Our target is an ANTAR domain-containing protein from Vibrionaceae.

Target sequence: MSISTLSISKISVISADERTCSQIQKATERMGICCHISDHIDDKPTDLLLIDVQHYFADIAVQKPIRQSMPVVGLLAHGSPTEIERAISMGAMSVVGKPIHQVGLYSAFHMALKLSQQHSALHQELDTLRTRHKLRPIVIEAVIKVMETHKLTEQKAYEVLRQYSMHRNLPVEQICLELSQGNMSYERLRSQG

Starting binder: SKREERLMAEAQEKLRPIFEEADELDDRFERGEVSKEEYDREYEKLRKRSLQVGREYLEKLAQ

Modelled complex:
Amino acid sequence: MSISTLSISKISVISADERTCSQIQKATERMGICCHISDHIDDKPTDLLLIDVQHYFADIAVQKPIRQSMPVVGLLAHGSPTEIERAISMGAMSVVGKPIHQVGLYSAFHMALKLSQQHSALHQELDTLRTRHKLRPIVIEAVIKVMETHKLTEQKAYEVLRQYSMHRNLPVEQICLELSQGNMSYERLRSQG
Amino acid sequence: SKREERLMAEAQEKLRPIFEEADELDDRFERGEVSKEEYDREYEKLRKRSLQVGREYLEKLAQ
């Protein structure tokens, strides 16, 4: 039975160790993964970065992929505590040691992909919370306007906005934004009840 | 070893401000405050500085 493929199609391997890069290339071919091998970090599109931590931990070029939640795997020469600290400081999400084994690569890639997905999900949640906080006054303003336009209590006015939010499948904050921009009329908001 | 840990800590302290400058440069570029040409020049200066810190660490480690 073939080894199941990961959700990656190509990787970039950043190392000058030709023997290890050859081993990685052979193992990834059996996994259905294309390798781009380079002795420096470049801008070529990739699904995952496998970086030799001994020589490249100080390269700022790794910062942008990390911020974009790119999976980064540290390639260790000896597996010493110092090499692990280099991988951690670089932002690697998992590590793999030499010599290269297919099971070790699969495990390291899977872990990096999982942690990258978790990192991306946390960033999206933080951005959502920040957006909601910035829009809080606009919700208050909309509630007051609905109260005045339709002669409703605060709770009822908010319920009108909430029901319309569910009907439109948009956050209440976005409904309020559209109202403030004149893209929708307060007078046409009615309880759908 | 403790010597290796001390050398790495020293390198990280030198790298920290360089990485912070790179993040700030990226933010300014995304905000449109610097041109692409200026961004590329400043980024390369920072990268050369960071890689020099890395080379110095490796040289010290080999001693």
């Amino acid at each position: 039975m073939s080894i199941s493929t990961l959700s990656i199609s190509k990787i970039s391997v950043i190392s000058a160790d030709e023997r290890t890069c050859s081993q990685i290339q052979k193992a990834t071919e059996r996994m259905g993964i294309c390798c781009h091998i380079s002795d420096h970090i470049d801008d070529k599109p990739t699904d995952l970065l496998l970086i030799d931590v001994q020589h490249y931990f100080a390269d700022i070029a790794v910062q942008k992929p990390i911020r974009q939640s790119m999976p980064v795997v540290g390639l260790l020469a000896h597996g010493s505590p110092t090499e692990i600290e280099r991988a951690i400081s670089m932002g690697a999400m998992s590590v793999v040691g030499k010599p290269i084994h297919q099971v070790g690569l699969y495990s390291a890639f899977h872990m990096a992909l999982k942690l990258s997905q978790q990192h991306s999900a946390l960033h999206q949640e933080l951005d959502t919370l920040r957006t909601r906080h910035k829009l809080r006054p606009i919700v208050i303003e909309a509630v007051i306007k609905v109260m005045e336009t339709h002669k409703l209590t605060e709770q009822k006015a908010y319920e009108v906005l909430r029901q319309y939010s569910m009907h439109r499948n948009l956050p209440v904050e976005q409904i309020c934004l559209e109202l403030s921009q004149g893209n929708m009329s307060y007078e046409r908001l009615r309880s759908q009840g | 070893s403790k010597r290796e840990e001390r050398l790495m800590a020293e390198a990280q302290e030198k790298l920290r401000p360089i990485f912070e400058e790179a993040d700030e440069l990226d933010d300014r570029f995304e905000r449109g405050e610097v041109s692409k040409e200026e961004y590329d020049r400043e980024y390369e200066k920072l990268r050369k500085r960071s890689l020099q810190v890395g080379r110095e660490y490796l040289e010290k480690l080999a001693q």

The structures here are all computed rather than measured, and every verdict on binding is a prediction drawn from a modeled interface.

## Mutant 1: position 12

Against the target, Gln12Met makes for a far worse predicted binder. Gln12, on the binder's first helix, only grazes the target's Glu85 and Ser89, yet with methionine the model cannot place the binder reliably. Polar neighbors may prefer an amide, but such faint contact hardly explains so large a drop.

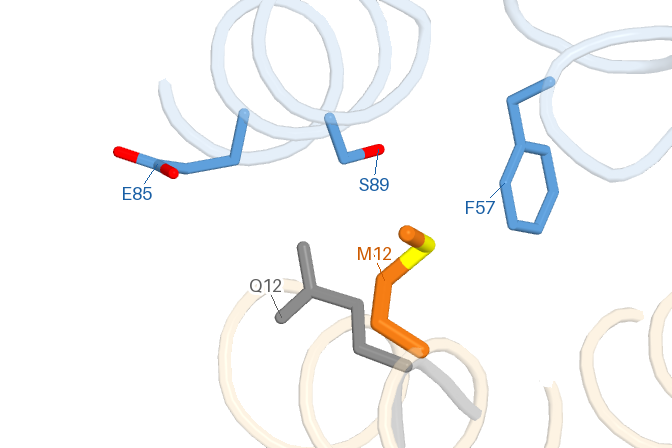
Gln12Met overlaid on the parent pose near the target's Phe57, Glu85 and Ser89, with the old side chain gray, the new one orange and target residues blue. Each close-up shows one of several predicted models, with close polar atoms joined by dashes; the text follows the consensus of the predictions, so the two can differ.

## Mutant 2: position 43

Following Tyr43Ile, predicted binding is sharply reduced. From the second helix, the tyrosine rests against the target's Ile60; the mutant has no dependable pose. Isoleucine is hydrophobic too, so we might infer that the ring's reach and flat face matter.

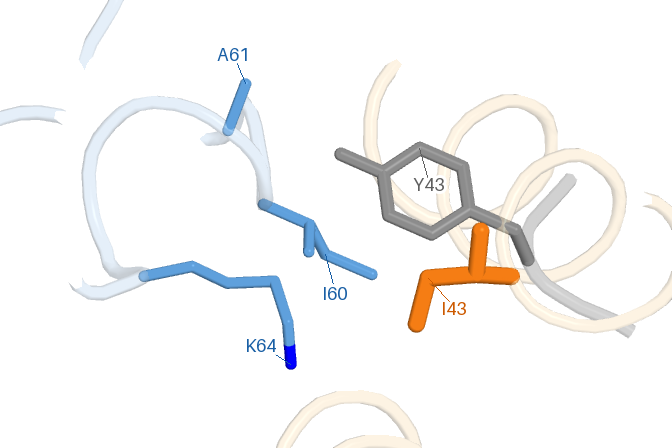
Tyr43Ile beside the target's Ile60, Ala61 and Lys64.

## Mutant 3: positions 4, 15, 26 and 61

After Glu4Ile/Leu15Phe/Asp26Ser/Leu61Val, the predicted affinity is much lower, and the pose is uncertain. In the parent sequence, Glu4 hydrogen-bonds to the target's Thr82, Leu15 lies against its Phe57 and Ala58, Asp26 pairs with its Arg67, and Leu61 just brushes its Arg86. Lost polar bonds or crowding at 15 could be responsible; we cannot separate them.

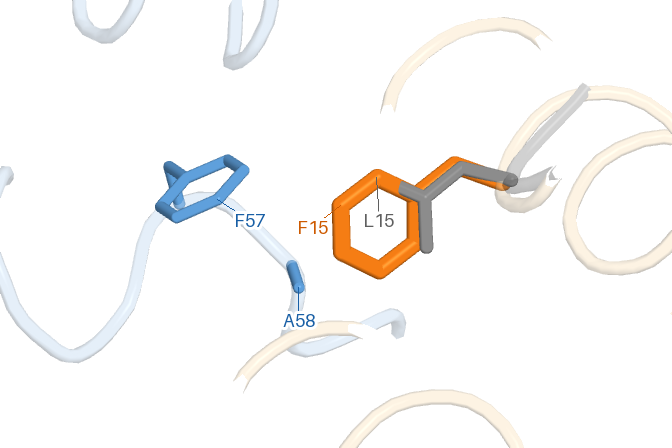
Leu15Phe overlaid on the parent pose by the target's Phe57 and Ala58.

## Mutant 4: position 47

Arg47Met makes for a much weaker binder in the model, with no trustworthy placement. This second-helix arginine forms a salt bridge with the target's Asp59, leans on Asp59 and Ile60, and hydrogen-bonds to the Ile41 backbone. Methionine keeps a long, flexible chain, so the missing charged tip is the likely problem.

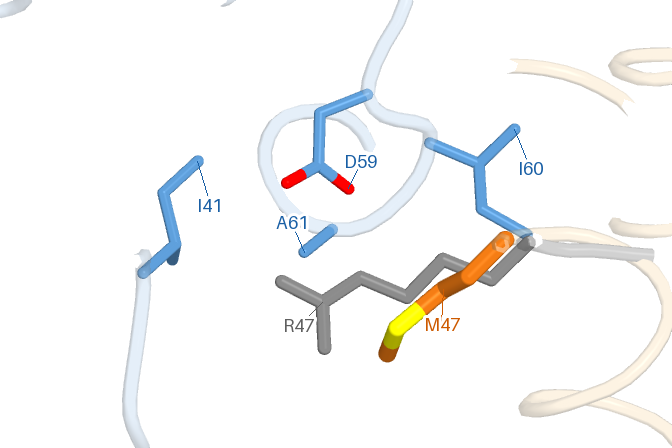
Arg47Met overlaid on the parent pose among the target's Ile41, Asp59 and Ile60.

## Mutant 5: position 50

Following Ser50Leu, modeled binding falls steeply. Ser50, a turn further along, hydrogen-bonds to the backbone of the target's Ala58. Leucine cannot make that bond and needs more room, either of which could explain why no convincing complex emerges.

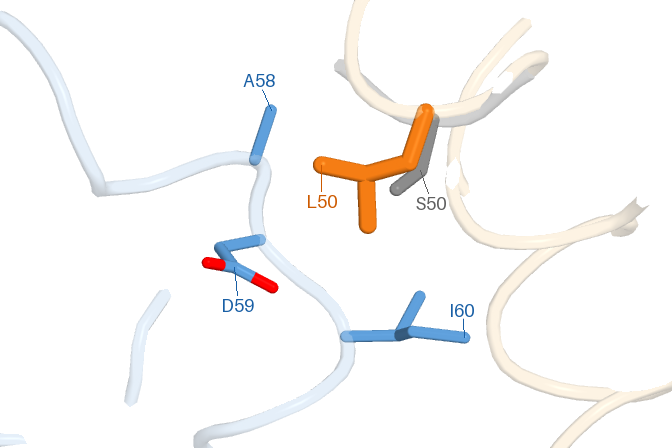
Ser50Leu overlaid on the parent pose near the target's Ala58, Asp59 and Ile60.

## Mutant 6: position 47

After Arg47His, the expected affinity is far lower, and the binder's position is unresolved. Histidine can form hydrogen bonds, but it is shorter and mostly neutral, so it probably cannot replace arginine's pairing with the target's Asp59.

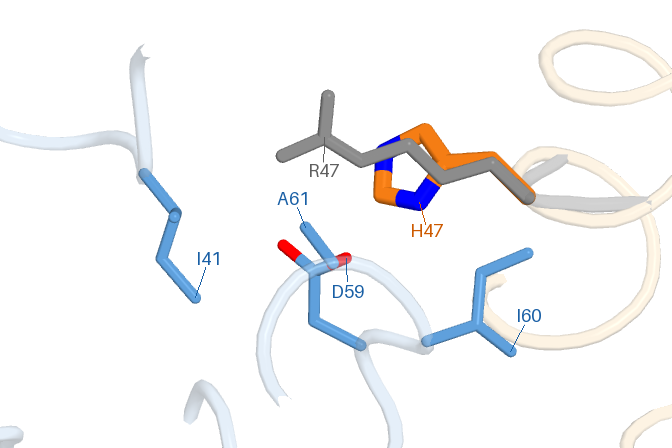
Arg47His overlaid on the parent pose among the target's Ile41, Asp59 and Ile60.

## Mutant 7: position 47

Against the target, Arg47Pro makes for a far poorer predicted binder, again without a reliable pose. Proline may kink the helix, but notice what all three replacements share: none offers the target's Asp59 a long, positively charged partner.

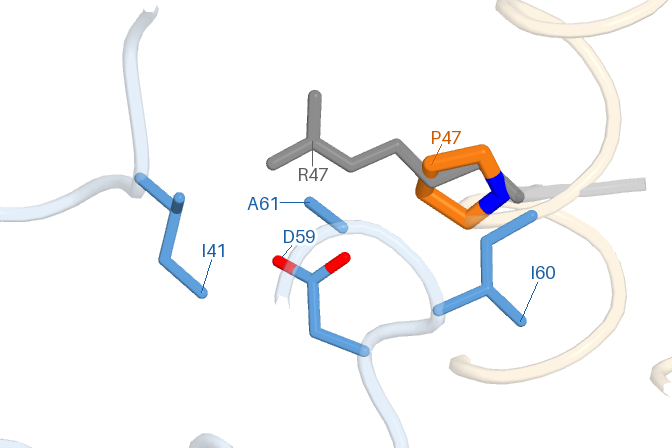
Arg47Pro overlaid on the parent pose among the target's Ile41, Asp59 and Ile60.

## Mutant 8: position 30

Following Glu30Asp, predicted binding is enhanced. The swap keeps the negative charge and shortens the side chain, late in the first helix. Neither residue touches the target consistently, so the contacts do not explain the gain. Asp30 joins the parent sequence.

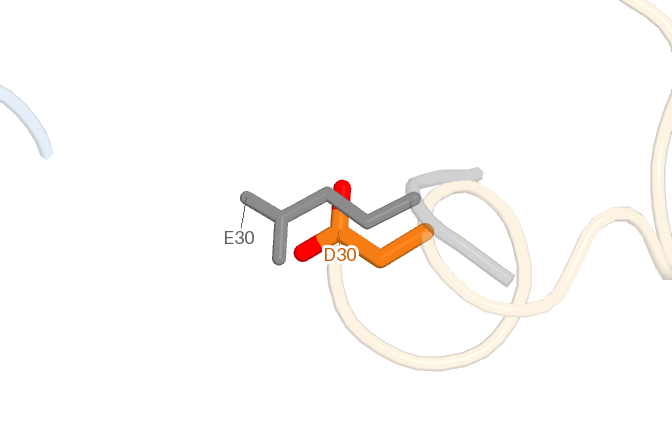
Glu30Asp, with no target residue near enough to be drawn.

## Mutant 9: position 4

After Glu4Asp, the computed affinity is much lower. It is the same shortening, now at the other end of that helix, where Glu4 sits against the target's Thr82. The mutant has no settled pose. Aspartate may fall short of Thr82, and it also favors helices less.

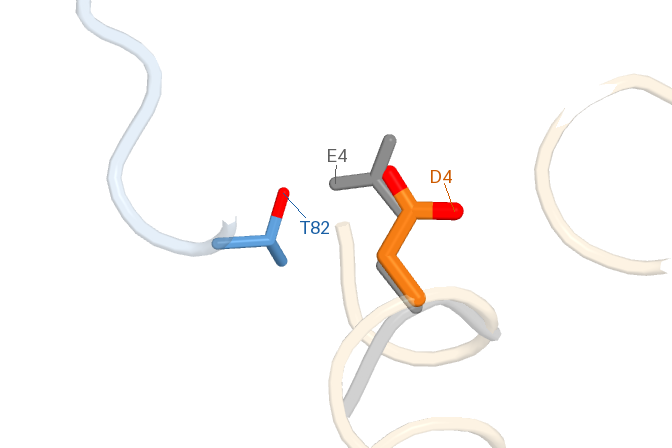
Glu4Asp overlaid on the parent pose beside the target's Thr82.

## Mutant 10: positions 19, 26, 51 and 57

Phe19Tyr/Asp26Leu/Leu51Val/Tyr57Trp makes for a far worse predicted binder, one the model cannot dock with confidence. In the parent sequence, Phe19 nestles against the target's Ile60 and Gln63, Asp26 pairs with its Arg67, Leu51 meets its Asp59, and Tyr57 lies on its Phe57 and Arg86. Leucine at 26 gives up the salt bridge, but any of these swaps could contribute.

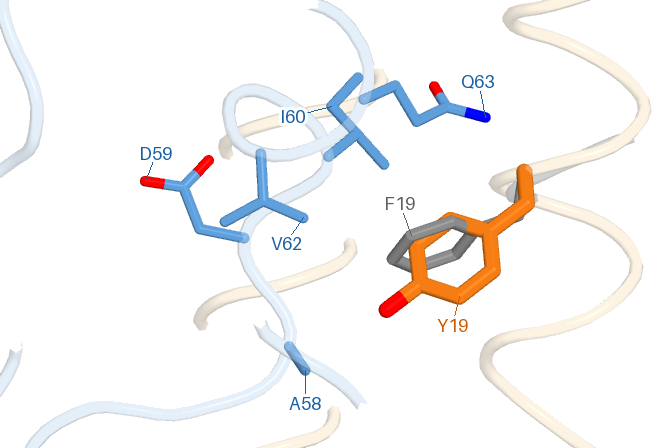
Phe19Tyr overlaid on the parent pose near the target's Ala58, Ile60 and Gln63.

## Mutant 11: position 51

Following Leu51Gln, predicted binding is greatly reduced, and the placement becomes doubtful. Leu51, on the second helix, presses against the target's Asp59. You might expect a polar residue to suit an aspartate, but the result suggests that leucine's nonpolar shape is what counts here.

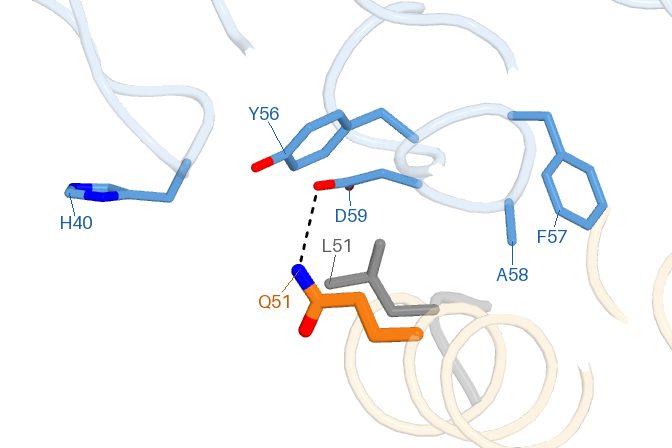
Leu51Gln near the target's Phe57, Ala58 and Asp59.

## Mutant 12: positions 18, 19, 22 and 58

After Ile18Phe/Phe19Tyr/Ala22Val/Leu58Tyr, the modeled affinity is far lower, with no credible pose. The binder's Phe19 and Ala22 sit on the target's Ile60, which Ile18 only skims, while Leu58 contacts the target's His55, Tyr56 and Arg86. Every swap adds bulk, so crowding is plausible, though we cannot say where.

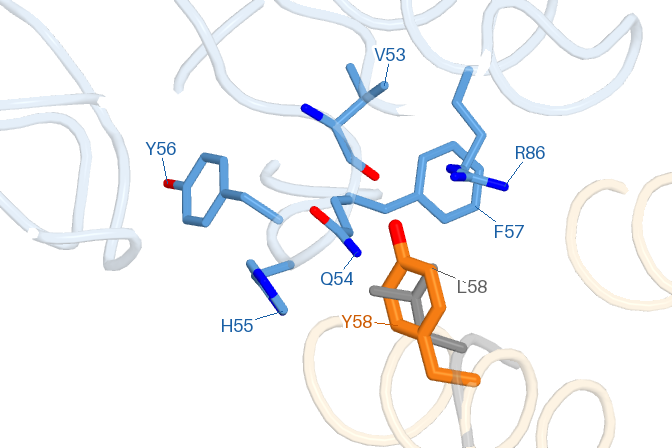
Leu58Tyr overlaid on the parent pose near the target's His55, Tyr56 and Arg86.

## Mutant 13: position 23

Against the target, Asp23Ser makes for a much worse binder by prediction. On the first helix, Asp23 hydrogen-bonds to the target's Gln63 and forms a salt bridge with its Arg67. Small, neutral serine presumably surrenders that grip while offering little in exchange, and the pose becomes unreliable.

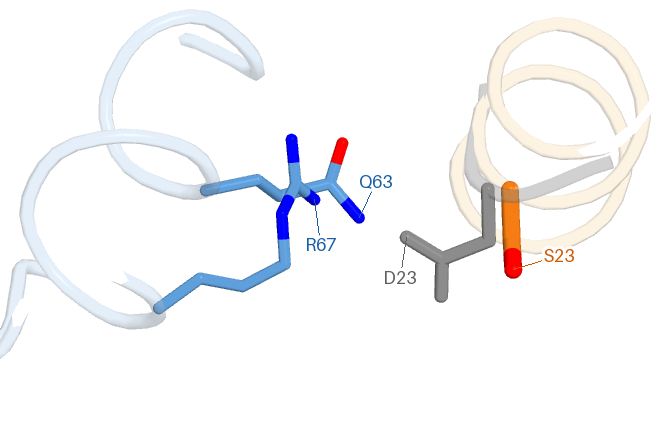
Asp23Ser overlaid on the parent pose by the target's Gln63 and Arg67.

## Mutant 14: positions 8, 46, 57 and 58

Following Met8Leu/Leu46Met/Tyr57Trp/Leu58His, computed binding drops heavily, and no clear arrangement is found. In the parent sequence, Met8, Tyr57 and Leu58 all gather around the target's Arg86, with Met8 and Tyr57 also touching its Phe57; Leu46 scarcely reaches its Ile60. Reshaping that cluster may spoil the fit, but no single swap can be blamed.

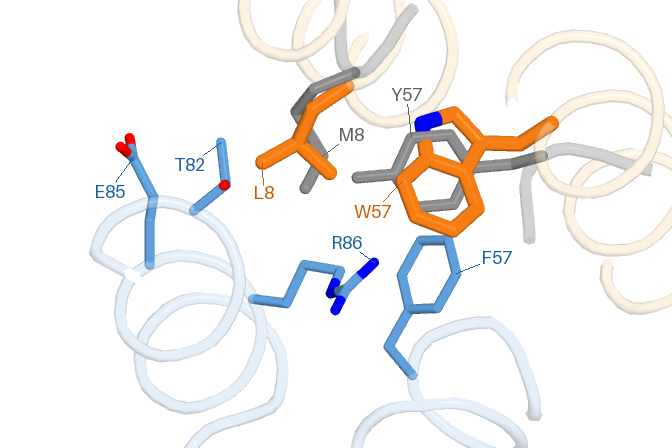
Met8Leu and Tyr57Trp near the target's Phe57, Thr82, Glu85 and Arg86.

## Mutant 15: positions 22, 47, 50 and 51

After Ala22Phe/Arg47Lys/Ser50Ala/Leu51Phe, the predicted affinity is much lower, and the docking is uncertain. All four original residues hold the target's stretch from Ala58 to Ile60. Lysine preserves the charge at 47, but alanine loses Ser50's hydrogen bonds to the target backbone, and the new rings need space. So we cannot tell whether lysine alone would serve.

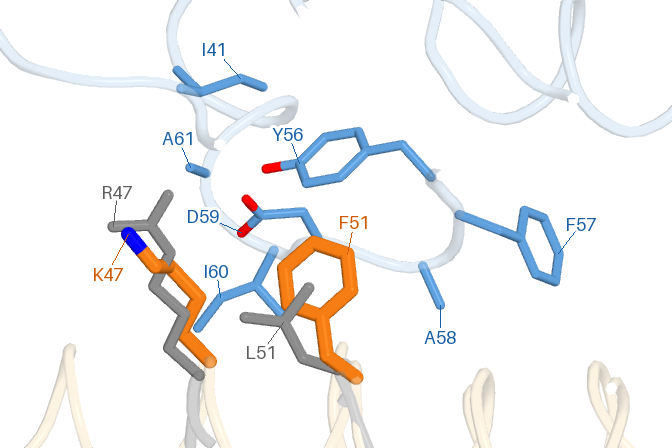
Leu51Phe and Arg47Lys overlaid on the parent pose around the target's Ala58, Asp59 and Ile60.

## Mutant 16: position 23

Asp23Trp makes for a better predicted binder. The aspartate's bonds to the target's Gln63 and Arg67 give way to a tryptophan lying against Arg67. A broad ring suits arginine's long chain and flat, charged tip, which may be the compensation serine could not provide.

Elsewhere, the binder's Met8 picks up the target's Ser89 and Leu61 its Thr82, while Met8 and Leu15 leave its Phe57. Arg47 also loses its bond to the target's Ile41 backbone, so that bond looks dispensable. We carry Trp23 forward alongside Asp30.

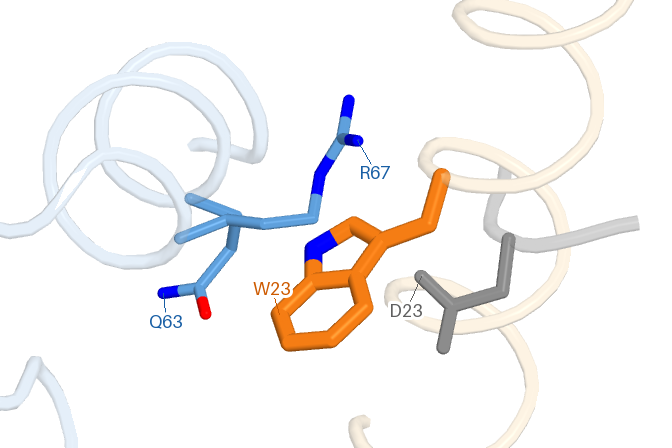
Asp23Trp beside the target's Gln63 and Arg67.

## Mutant 17: positions 15, 43, 57 and 58

Following Leu15Val/Tyr43Phe/Tyr57Asn/Leu58Asn, predicted binding is enhanced. Val15 touches the target's Phe57 and Ala58, where leucine reached only Ala58. Phe43 keeps a ring on the target's Ile60 but gives up tyrosine's hydrogen bond to the Ala61 backbone. Asn57 hydrogen-bonds to the target's Arg86 instead of lying against it and Phe57, and Asn58 no longer holds Arg86 as leucine did.

The pose shifts, too. The binder's Met8 trades the target's Glu85 and Ser89 for Thr82, which Glu4 releases; Ala11 reaches the target's Phe57, and Gln12 its Arg86. Smaller side chains may let the helices settle differently, but the credit belongs to the group, and all four swaps stay.

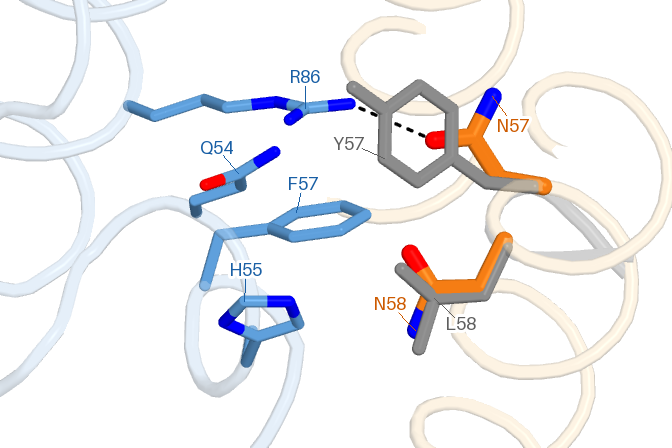
Tyr57Asn and Leu58Asn near the target's His55, Phe57 and Arg86, with the old binder overlaid on the new pose.

## What this target wants

That brings us to the best design, Leu15Val/Asp23Trp/Glu30Asp/Tyr43Phe/Tyr57Asn/Leu58Asn, predicted to bind far better than the starting binder and with a confidently modeled interface.

Final binder: SKREERLMAEAQEKVRPIFEEAWELDDRFDRGEVSKEEYDREFEKLRKRSLQVGRENNEKLAQ

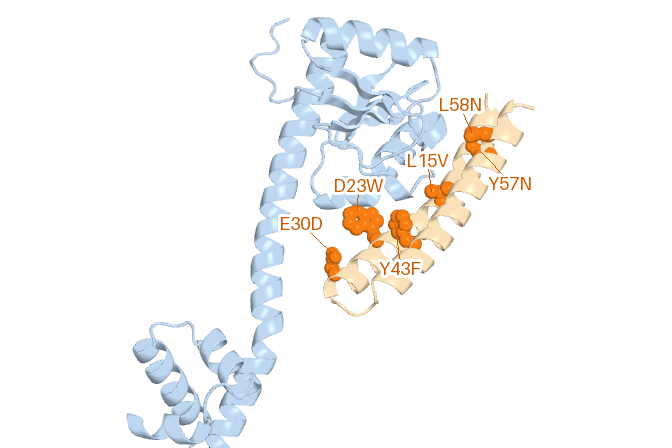
The final complex, with the target pale blue, the binder pale orange and side chains that differ from the start as orange spheres.

So what do the predictions favor? Around the target's Ile60, they favor nonpolar cover from the binder's Phe19, Ala22 and an aromatic ring at 43. Next door, they favor arginine at 47 and leucine at 51 against the target's Asp59, and a small hydrogen-bonding serine at 50 for its Ala58 backbone.

At the target's Arg67, the favored combination is tryptophan at 23 with acids nearby: Asp26, Asp27 and Asp30 all form salt bridges to it in the final model.

On the other side, the binder's Ala11 and Val15 cover the target's Phe57, while Met8, Gln12 and Asn57 surround its Arg86. Polar partners complete the edge: Glu5 for the target's Ser80 and Thr82, Gln12 for its Ser89, and Arg16 for its Glu85.

The predictions argue against removing the charge at 47, putting leucine at 50 or glutamine at 51, replacing the ring at 43 with isoleucine, or leaving only serine at 23. Aspartate at 4 and methionine at 12 also fare badly, at least in the earlier pose. Extra bulk around the target's Ile60 deserves caution, though that evidence comes mostly from combined swaps.